The target is a bacterial HigB family toxin, part of a type II toxin-antitoxin system.

Target sequence: MRVISRRSLREFWEKHSTAKNSLLLWYDRITKSSIENFAQLRQLFPSADLVGNFTVFNISGNNYRLITYIDYQAQIIFIRDVLIHADYDKENWKNDEWFNNP

Starting minibinder, 86 residues: SAEELIDLAISVIEGMVPRVTKKHKKLLNKLREVLKQANEDVLEEFITFLGLYRPKNGHKYITDFEEFYNLAEKEAKKLIERARQQ

Computed backbone of the complex, before any changes:
Amino acid sequence: MRVISRRSLREFWEKHSTAKNSLLLWYDRITKSSIENFAQLRQLFPSADLVGNFTVFNISGNNYRLITYIDYQAQIIFIRDVLIHADYDKENWKNDEWFNNP
Amino acid sequence: SAEELIDLAISVIEGMVPRVTKKHKKLLNKLREVLKQANEDVLEEFITFLGLYRPKNGHKYITDFEEFYNLAEKEAKKLIERARQQ
């Protein structure tokens, strides 16, 4: 699958260096995969959660949340945000227009 | 590469119509020429715009392709110009 964009991941781990290795492992696994639906996604990422239109990944256990939109037909994963757990709990990421956009 | 991202963008748009016509291909070739002026960061931003796009009134497919083309061309040119000013 194609990640749009790796730059969003890099900008986060430059501020949160402890996220780097886990985000790179996630990036490597995703880019080497051809995942067709959420059920297949959960096989590779058992803790992934579907919240509205977003697929949320746990990164470094509970320390970070990776907020994505997945276009399975196009084989694109769009990075919407990368958050520390405290910011994820604030739910401001739900204000993203992609969150409720049918 | 930039060319791979251009191909991806065109492929995404082709998926928004039930059948790609000669008129669609003509407009998509014009869009390719615009996108050739973009770097990879701009192309990723443009693909993000495409990912947000939804056809009117809950339709599965674009119903007015010329209207869509004008919107897409305007967005691509805006992103290219913004990048040049940085």

The site centres on target strands carrying Arg2, Ile4, Tyr69, Asp71, Ile76 and Phe78, together with a loop bearing Glu97 and Trp98. From the binder's first helix, Leu5 and Leu8 rest against target Arg2, and Leu8 also meets Ile76. The third helix supplies the remaining contacts.

All structures and binding effects here are inferred by computation, not observed. Each mutant is made from and compared with the template, the best design so far.

What does Leu5Val/Leu8Trp do in the binder's first helix?

Result: Predicted binding is much weaker. The leucines lying against target Arg2 give way to a shorter side chain and a much bulkier one. The mutant cannot be placed reliably on the target, so its contacts are unknown.

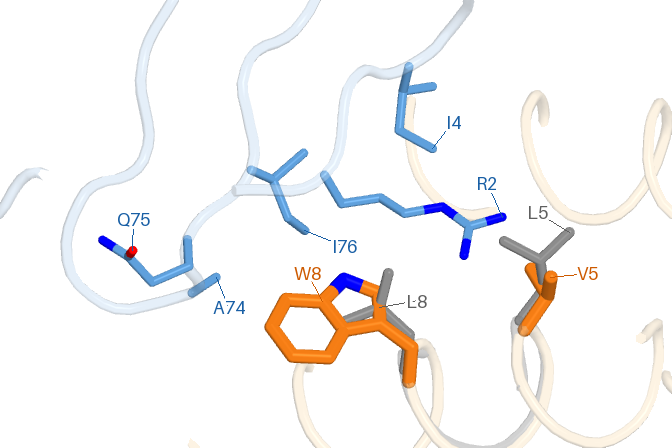
Leu5Val/Leu8Trp is overlaid on the template's pose, with old side chains gray, new ones orange, and target Arg2, Ile4, Ala74, Gln75 and Ile76 blue. Here and below, any dashes link polar atoms that lie close in one sampled model; the description keeps to bonds found in a majority of the models.

How does Glu44Ser/Thr48Leu fare in the third helix?

Result: This mutant is predicted to bind far more weakly. In the template, Glu44 leans on target Ile4 and Thr48 on target Trp98. No dependable complex emerges to show which edit is responsible.

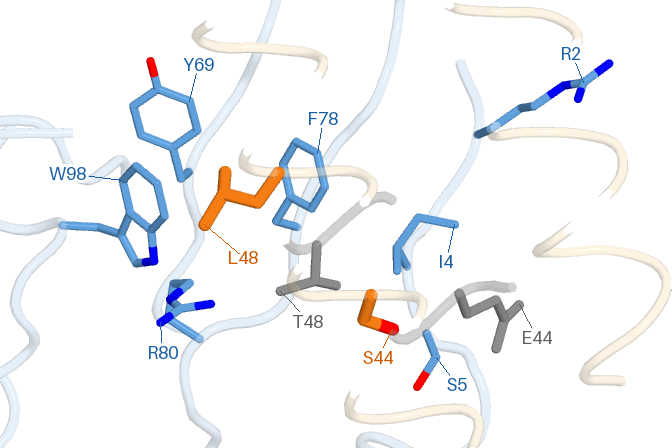
Glu44Ser/Thr48Leu is shown near target Ile4, Ser5, Phe78 and Trp98.

What happens with Gly51Tyr, further along that helix?

Result: Predicted binding is stronger, and this mutant becomes the template. Glycine only grazes target Phe78 and Trp98. Tyrosine lies against both, reaches Tyr69 and Ile76, and hydrogen-bonds to Asp71. These gains apparently outweigh two losses: binder Leu52 eases away from Trp98, and binder Arg54 loses its hydrogen bond to the backbone of target Pro102.

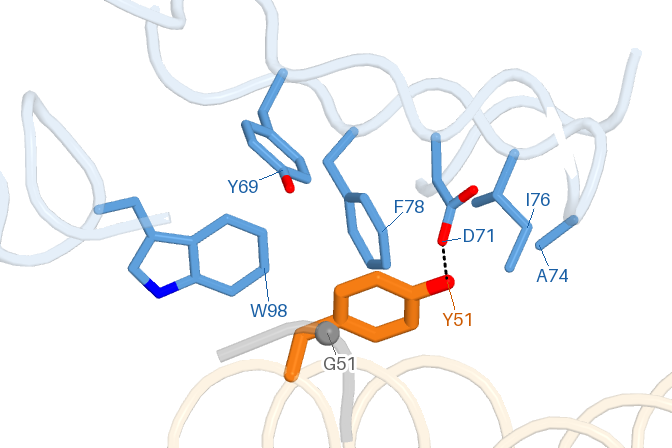
Gly51Tyr is shown among target Tyr69, Asp71, Ile76, Phe78 and Trp98.

What is the effect of Tyr51Glu/Leu52Asp?

Result: The mutant is far inferior by the score and has no trustworthy placement. It removes the tyrosine ring and a leucine that brushes target Glu97 and Trp98. Two carboxylates plausibly suit this hydrophobic patch poorly, especially with acidic Asp71 and Glu97 at its edges.

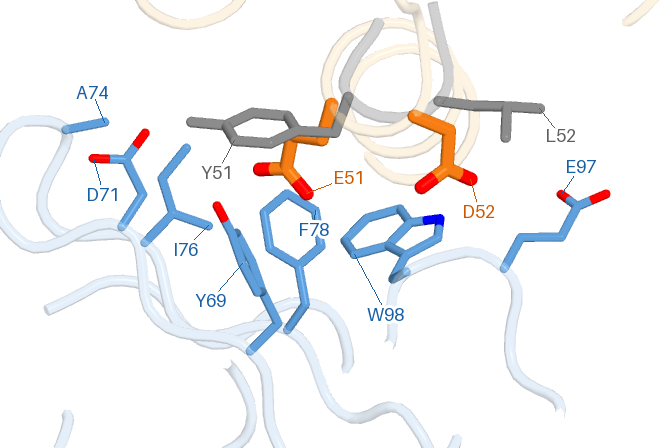
Tyr51Glu/Leu52Asp is overlaid on the template's pose beside target Asp71, Phe78, Glu97 and Trp98.

How does Leu8Phe/Arg54Lys compare?

Result: Predicted binding is far weaker. The template's Leu8 touches target Ile76, and its Arg54 hydrogen-bonds to target Tyr69. Phenylalanine may be too bulky, or lysine may miss that bond, but the modelled complex is too uncertain to tell.

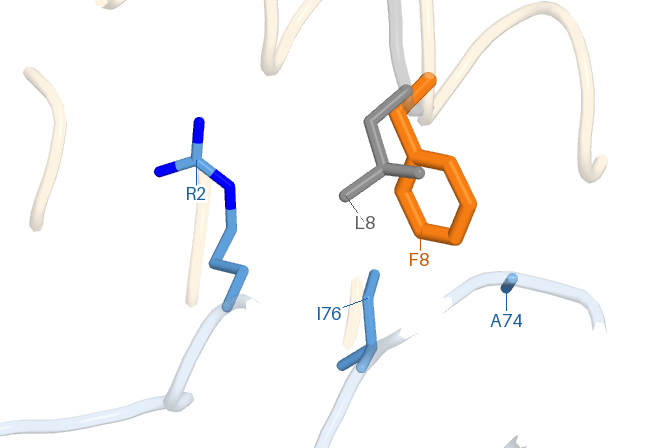
Leu8Phe is shown with target Arg2, Ala74 and Ile76.

What follows from Tyr51Phe/Leu52Val?

Result: The mutant is predicted to bind more weakly. Phenylalanine keeps most of the ring's packing, but it loses target Tyr69 and has no hydroxyl to bond with Asp71. Binder Val52 settles against target Trp98. The missing hydroxyl is a plausible cause, though the valine may contribute.

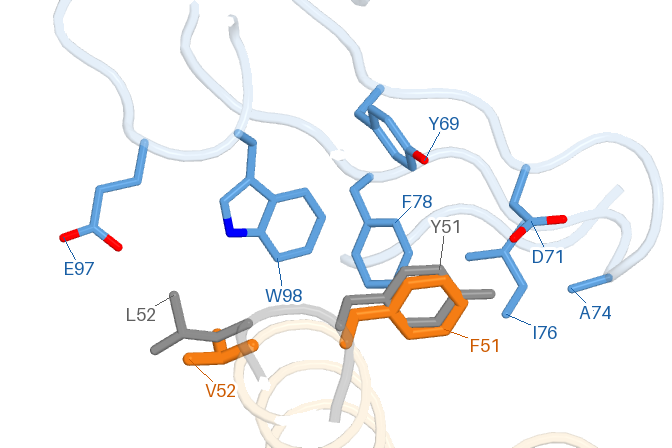
Tyr51Phe/Leu52Val appears with target Tyr69, Asp71, Phe78, Glu97 and Trp98.

What does Thr48Ile/Pro55Val do in the third helix?

Result: It is superior by the score, and both edits join the template. Where threonine meets only target Trp98, the more hydrophobic isoleucine also reaches Ile4 and Phe78. Valine touches target Asn101, whereas proline has no lasting contact. Binder Leu52 gains packing against target Glu97, Lys56 a salt bridge to it, and His59 a contact with target Pro102. Removing a helical proline may help position these residues, but the edits' shares are not separated.

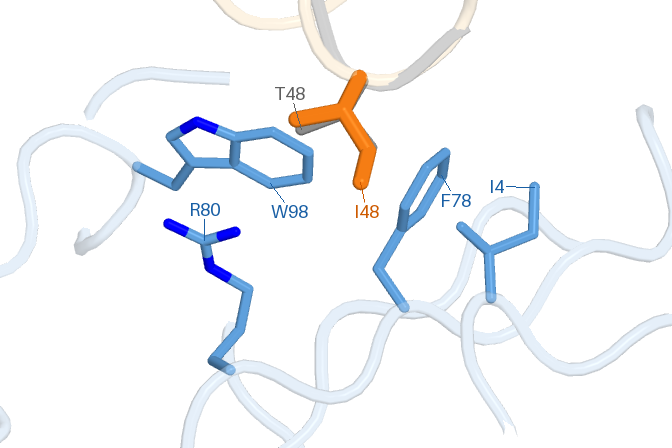
Thr48Ile is shown with target Ile4, Phe78, Arg80 and Trp98.

What about Glu40Gln/Glu44Trp, earlier in the same helix?

Result: Predicted binding is much weaker, with no reliable arrangement of the two proteins. Binder Glu40 has no regular partner, while Glu44 lies on target Ile4. Tryptophan may crowd that spot, although losing two negative charges could also matter.

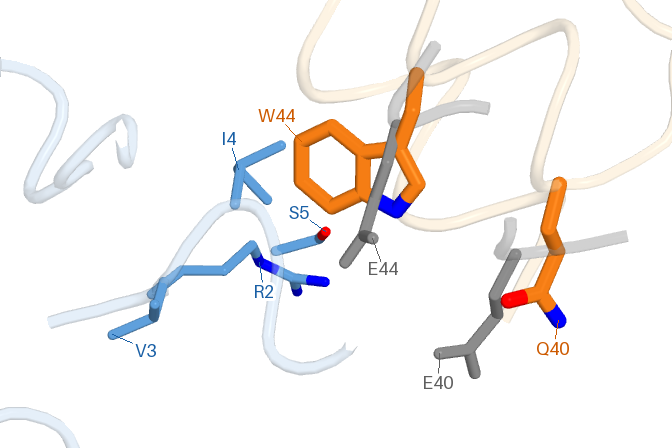
Glu40Gln/Glu44Trp appears beside target Arg2, Val3, Ile4 and Ser5.

How does Tyr51Lys/His59Gln fare?

Result: This mutant is predicted to bind much more weakly. Lysine hydrogen-bonds to target Tyr69 and still meets Phe78 and Trp98, but loses Asp71 and Ile76. In the binder's loop, Gln59 lets go of target Pro102. Binder Glu44 gains a salt bridge to target Arg7, while Lys56 loses its bridge to Glu97. Placing a charge against aromatic rings may add to the cost.

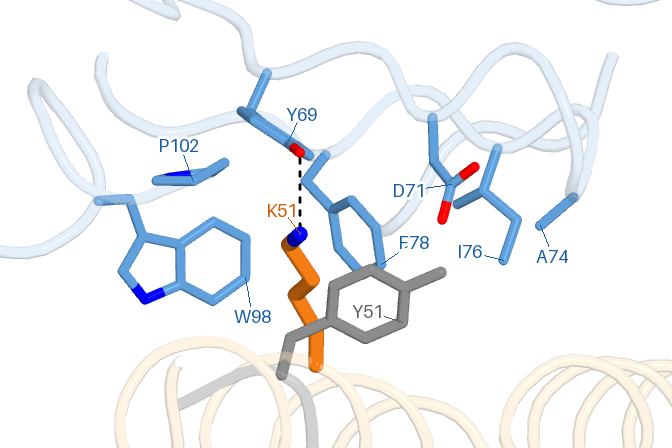
Tyr51Lys is shown among target Tyr69, Asp71, Ile76, Phe78 and Trp98.

What does Ile47Tyr do on its own?

Result: The mutant is far inferior by the score. Ile47, in the binder's third helix, nestles against target Ile4 and Phe78. A longer ring with a polar tip probably does not fit there, though no credible complex is available to confirm this.

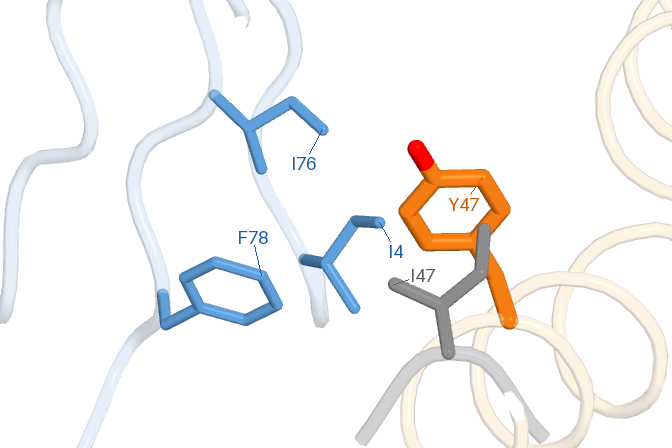
Ile47Tyr is shown with target Ile4, Ile76 and Phe78.

What happens with Pro18Arg/Tyr51Gly?

Result: Predicted binding is much stronger, and the template takes both edits. Binder loop position 18 has no lasting target contact before or after, and glycine gives up the tyrosine's packing and hydrogen bond. Elsewhere, binder Leu52 gains target Trp98, Val55 trades Asn101 for Tyr69, and Arg54 hydrogen-bonds to Gln73. Binder Ile47 loses target Ile4, and His59 loses Pro102.

The contacts do not readily explain so large a gain. With Ile48 and Val55 now present, removing the ring may let the helix settle differently, or Arg18 may act through the binder's fold.

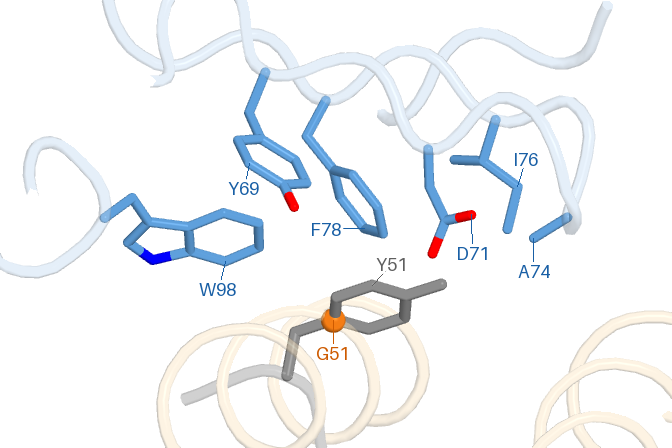
Tyr51Gly appears with target Tyr69, Asp71, Ile76, Phe78 and Trp98.

How does Leu5Arg/Ile48Leu compare?

Result: It is predicted to bind more weakly. Binder Leu48 keeps the isoleucine's partners, but Arg5 loses the leucine's contact with target Arg2, and the template's salt bridge from Glu4 to Arg2 also goes. Repulsion between the arginines is a reasonable inference, though side-chain shape at 48 may matter too.

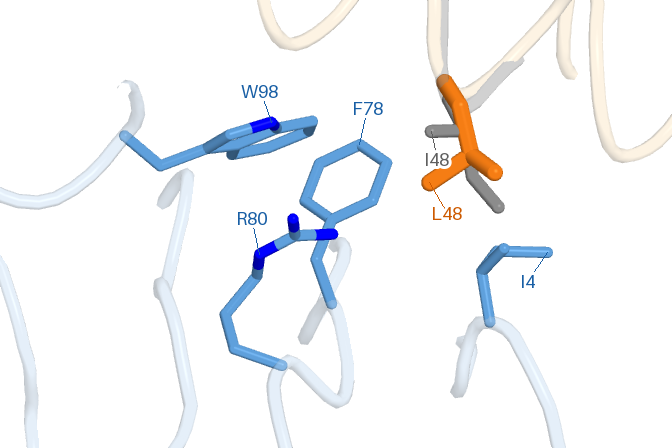
Ile48Leu is shown with target Ile4, Phe78, Arg80 and Trp98.

What is the effect of Leu8Pro/Lys56His?

Result: Predicted binding is weaker. Proline keeps contact with target Arg2 but not Ile76, and may distort the first helix, where Glu4 loses its salt bridge. Histidine, shorter than lysine and mostly neutral, only skims target Glu97 and Pro102 instead of pairing with Glu97. Either edit could account for the decline.

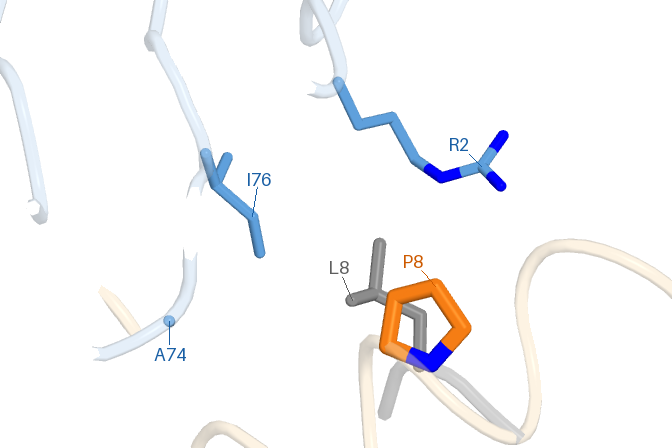
Leu8Pro appears beside target Arg2, Ala74 and Ile76.

What does Glu44Asp do?

Result: Predicted binding is about the same, so the template stands. The shorter acid keeps the charge and the contact with target Ile4, and adds Ser5. Binder Asp41 gains packing against target Arg7, and Ile47 against Ile4, without a clear net benefit.

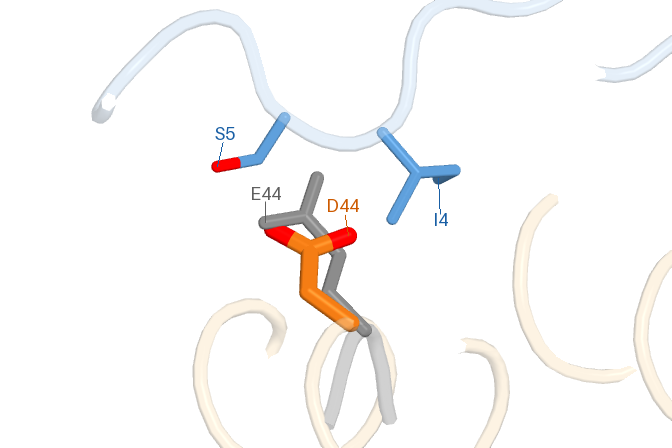
Glu44Asp is shown with target Ile4 and Ser5.

What about Val17Leu, in a binder loop?

Result: The mutant is roughly level by the score and is not kept. Neither side chain makes lasting contact with the target, which fits the neutral outcome of this conservative edit.

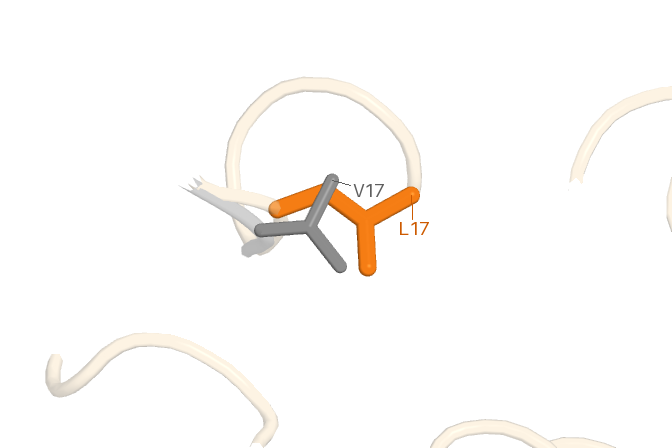
Val17Leu is shown with no target residue near enough to draw.

How does Ile48Thr/His59Gly fare?

Result: Predicted binding is essentially unchanged, and the template stays. Threonine keeps target Trp98 but loses Ile4 and Phe78, while glycine removes the hydrogen bond that His59 now makes to target Tyr69. The contacts do not explain this tolerance, which cautions against crediting Ile48 alone for the earlier gain.

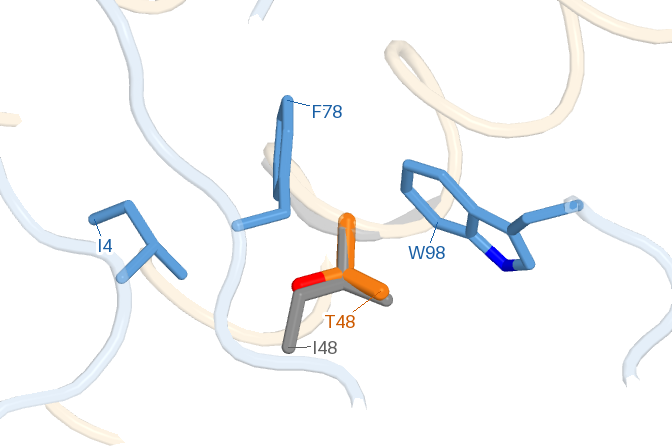
Ile48Thr is shown with target Ile4, Phe78 and Trp98.

Which design is best overall?

It is the Pro18Arg/Tyr51Gly mutant, which differs from the start by Pro18Arg/Thr48Ile/Pro55Val, since position 51 is glycine again. It is predicted to bind far more tightly than the start, and its interface is modelled with confidence.

Final sequence: SAEELIDLAISVIEGMVRRVTKKHKKLLNKLREVLKQANEDVLEEFIIFLGLYRVKNGHKYITDFEEFYNLAEKEAKKLIERARQQ

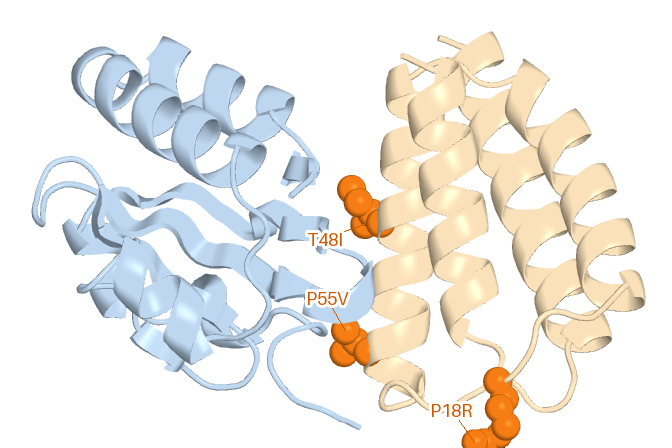
The whole final complex shows the target in pale blue and the binder in pale orange, with side chains that differ from the start as orange spheres.

What does this target want from a binder?

The predictions favor a helical face of medium-sized aliphatic side chains: binder Ile47, Ile48, Leu52 and Val55 together cover target Ile4, Tyr69, Phe78 and Trp98. Threonine at 48 is tolerated alongside Gly59. Leucines at binder positions 5 and 8 extend the packing to target Arg2 and Ile76. Position 51 depends on context, with tyrosine favored in the starting design and glycine in the company of Arg18, Ile48 and Val55.

Around this core, the favored design pairs opposite charges: binder Glu4 with target Arg2, Asp41 with Arg7, Arg54 with Asp71, and Lys56 with Glu97. Either acid serves at binder position 44.

The clearest thing to avoid is tyrosine at 47. The predictions also disfavor aromatics or proline at 8, valine or arginine at 5, serine or tryptophan at 44, leucine at 48, and phenylalanine or a charge at 51, though each of these is seen only alongside another edit.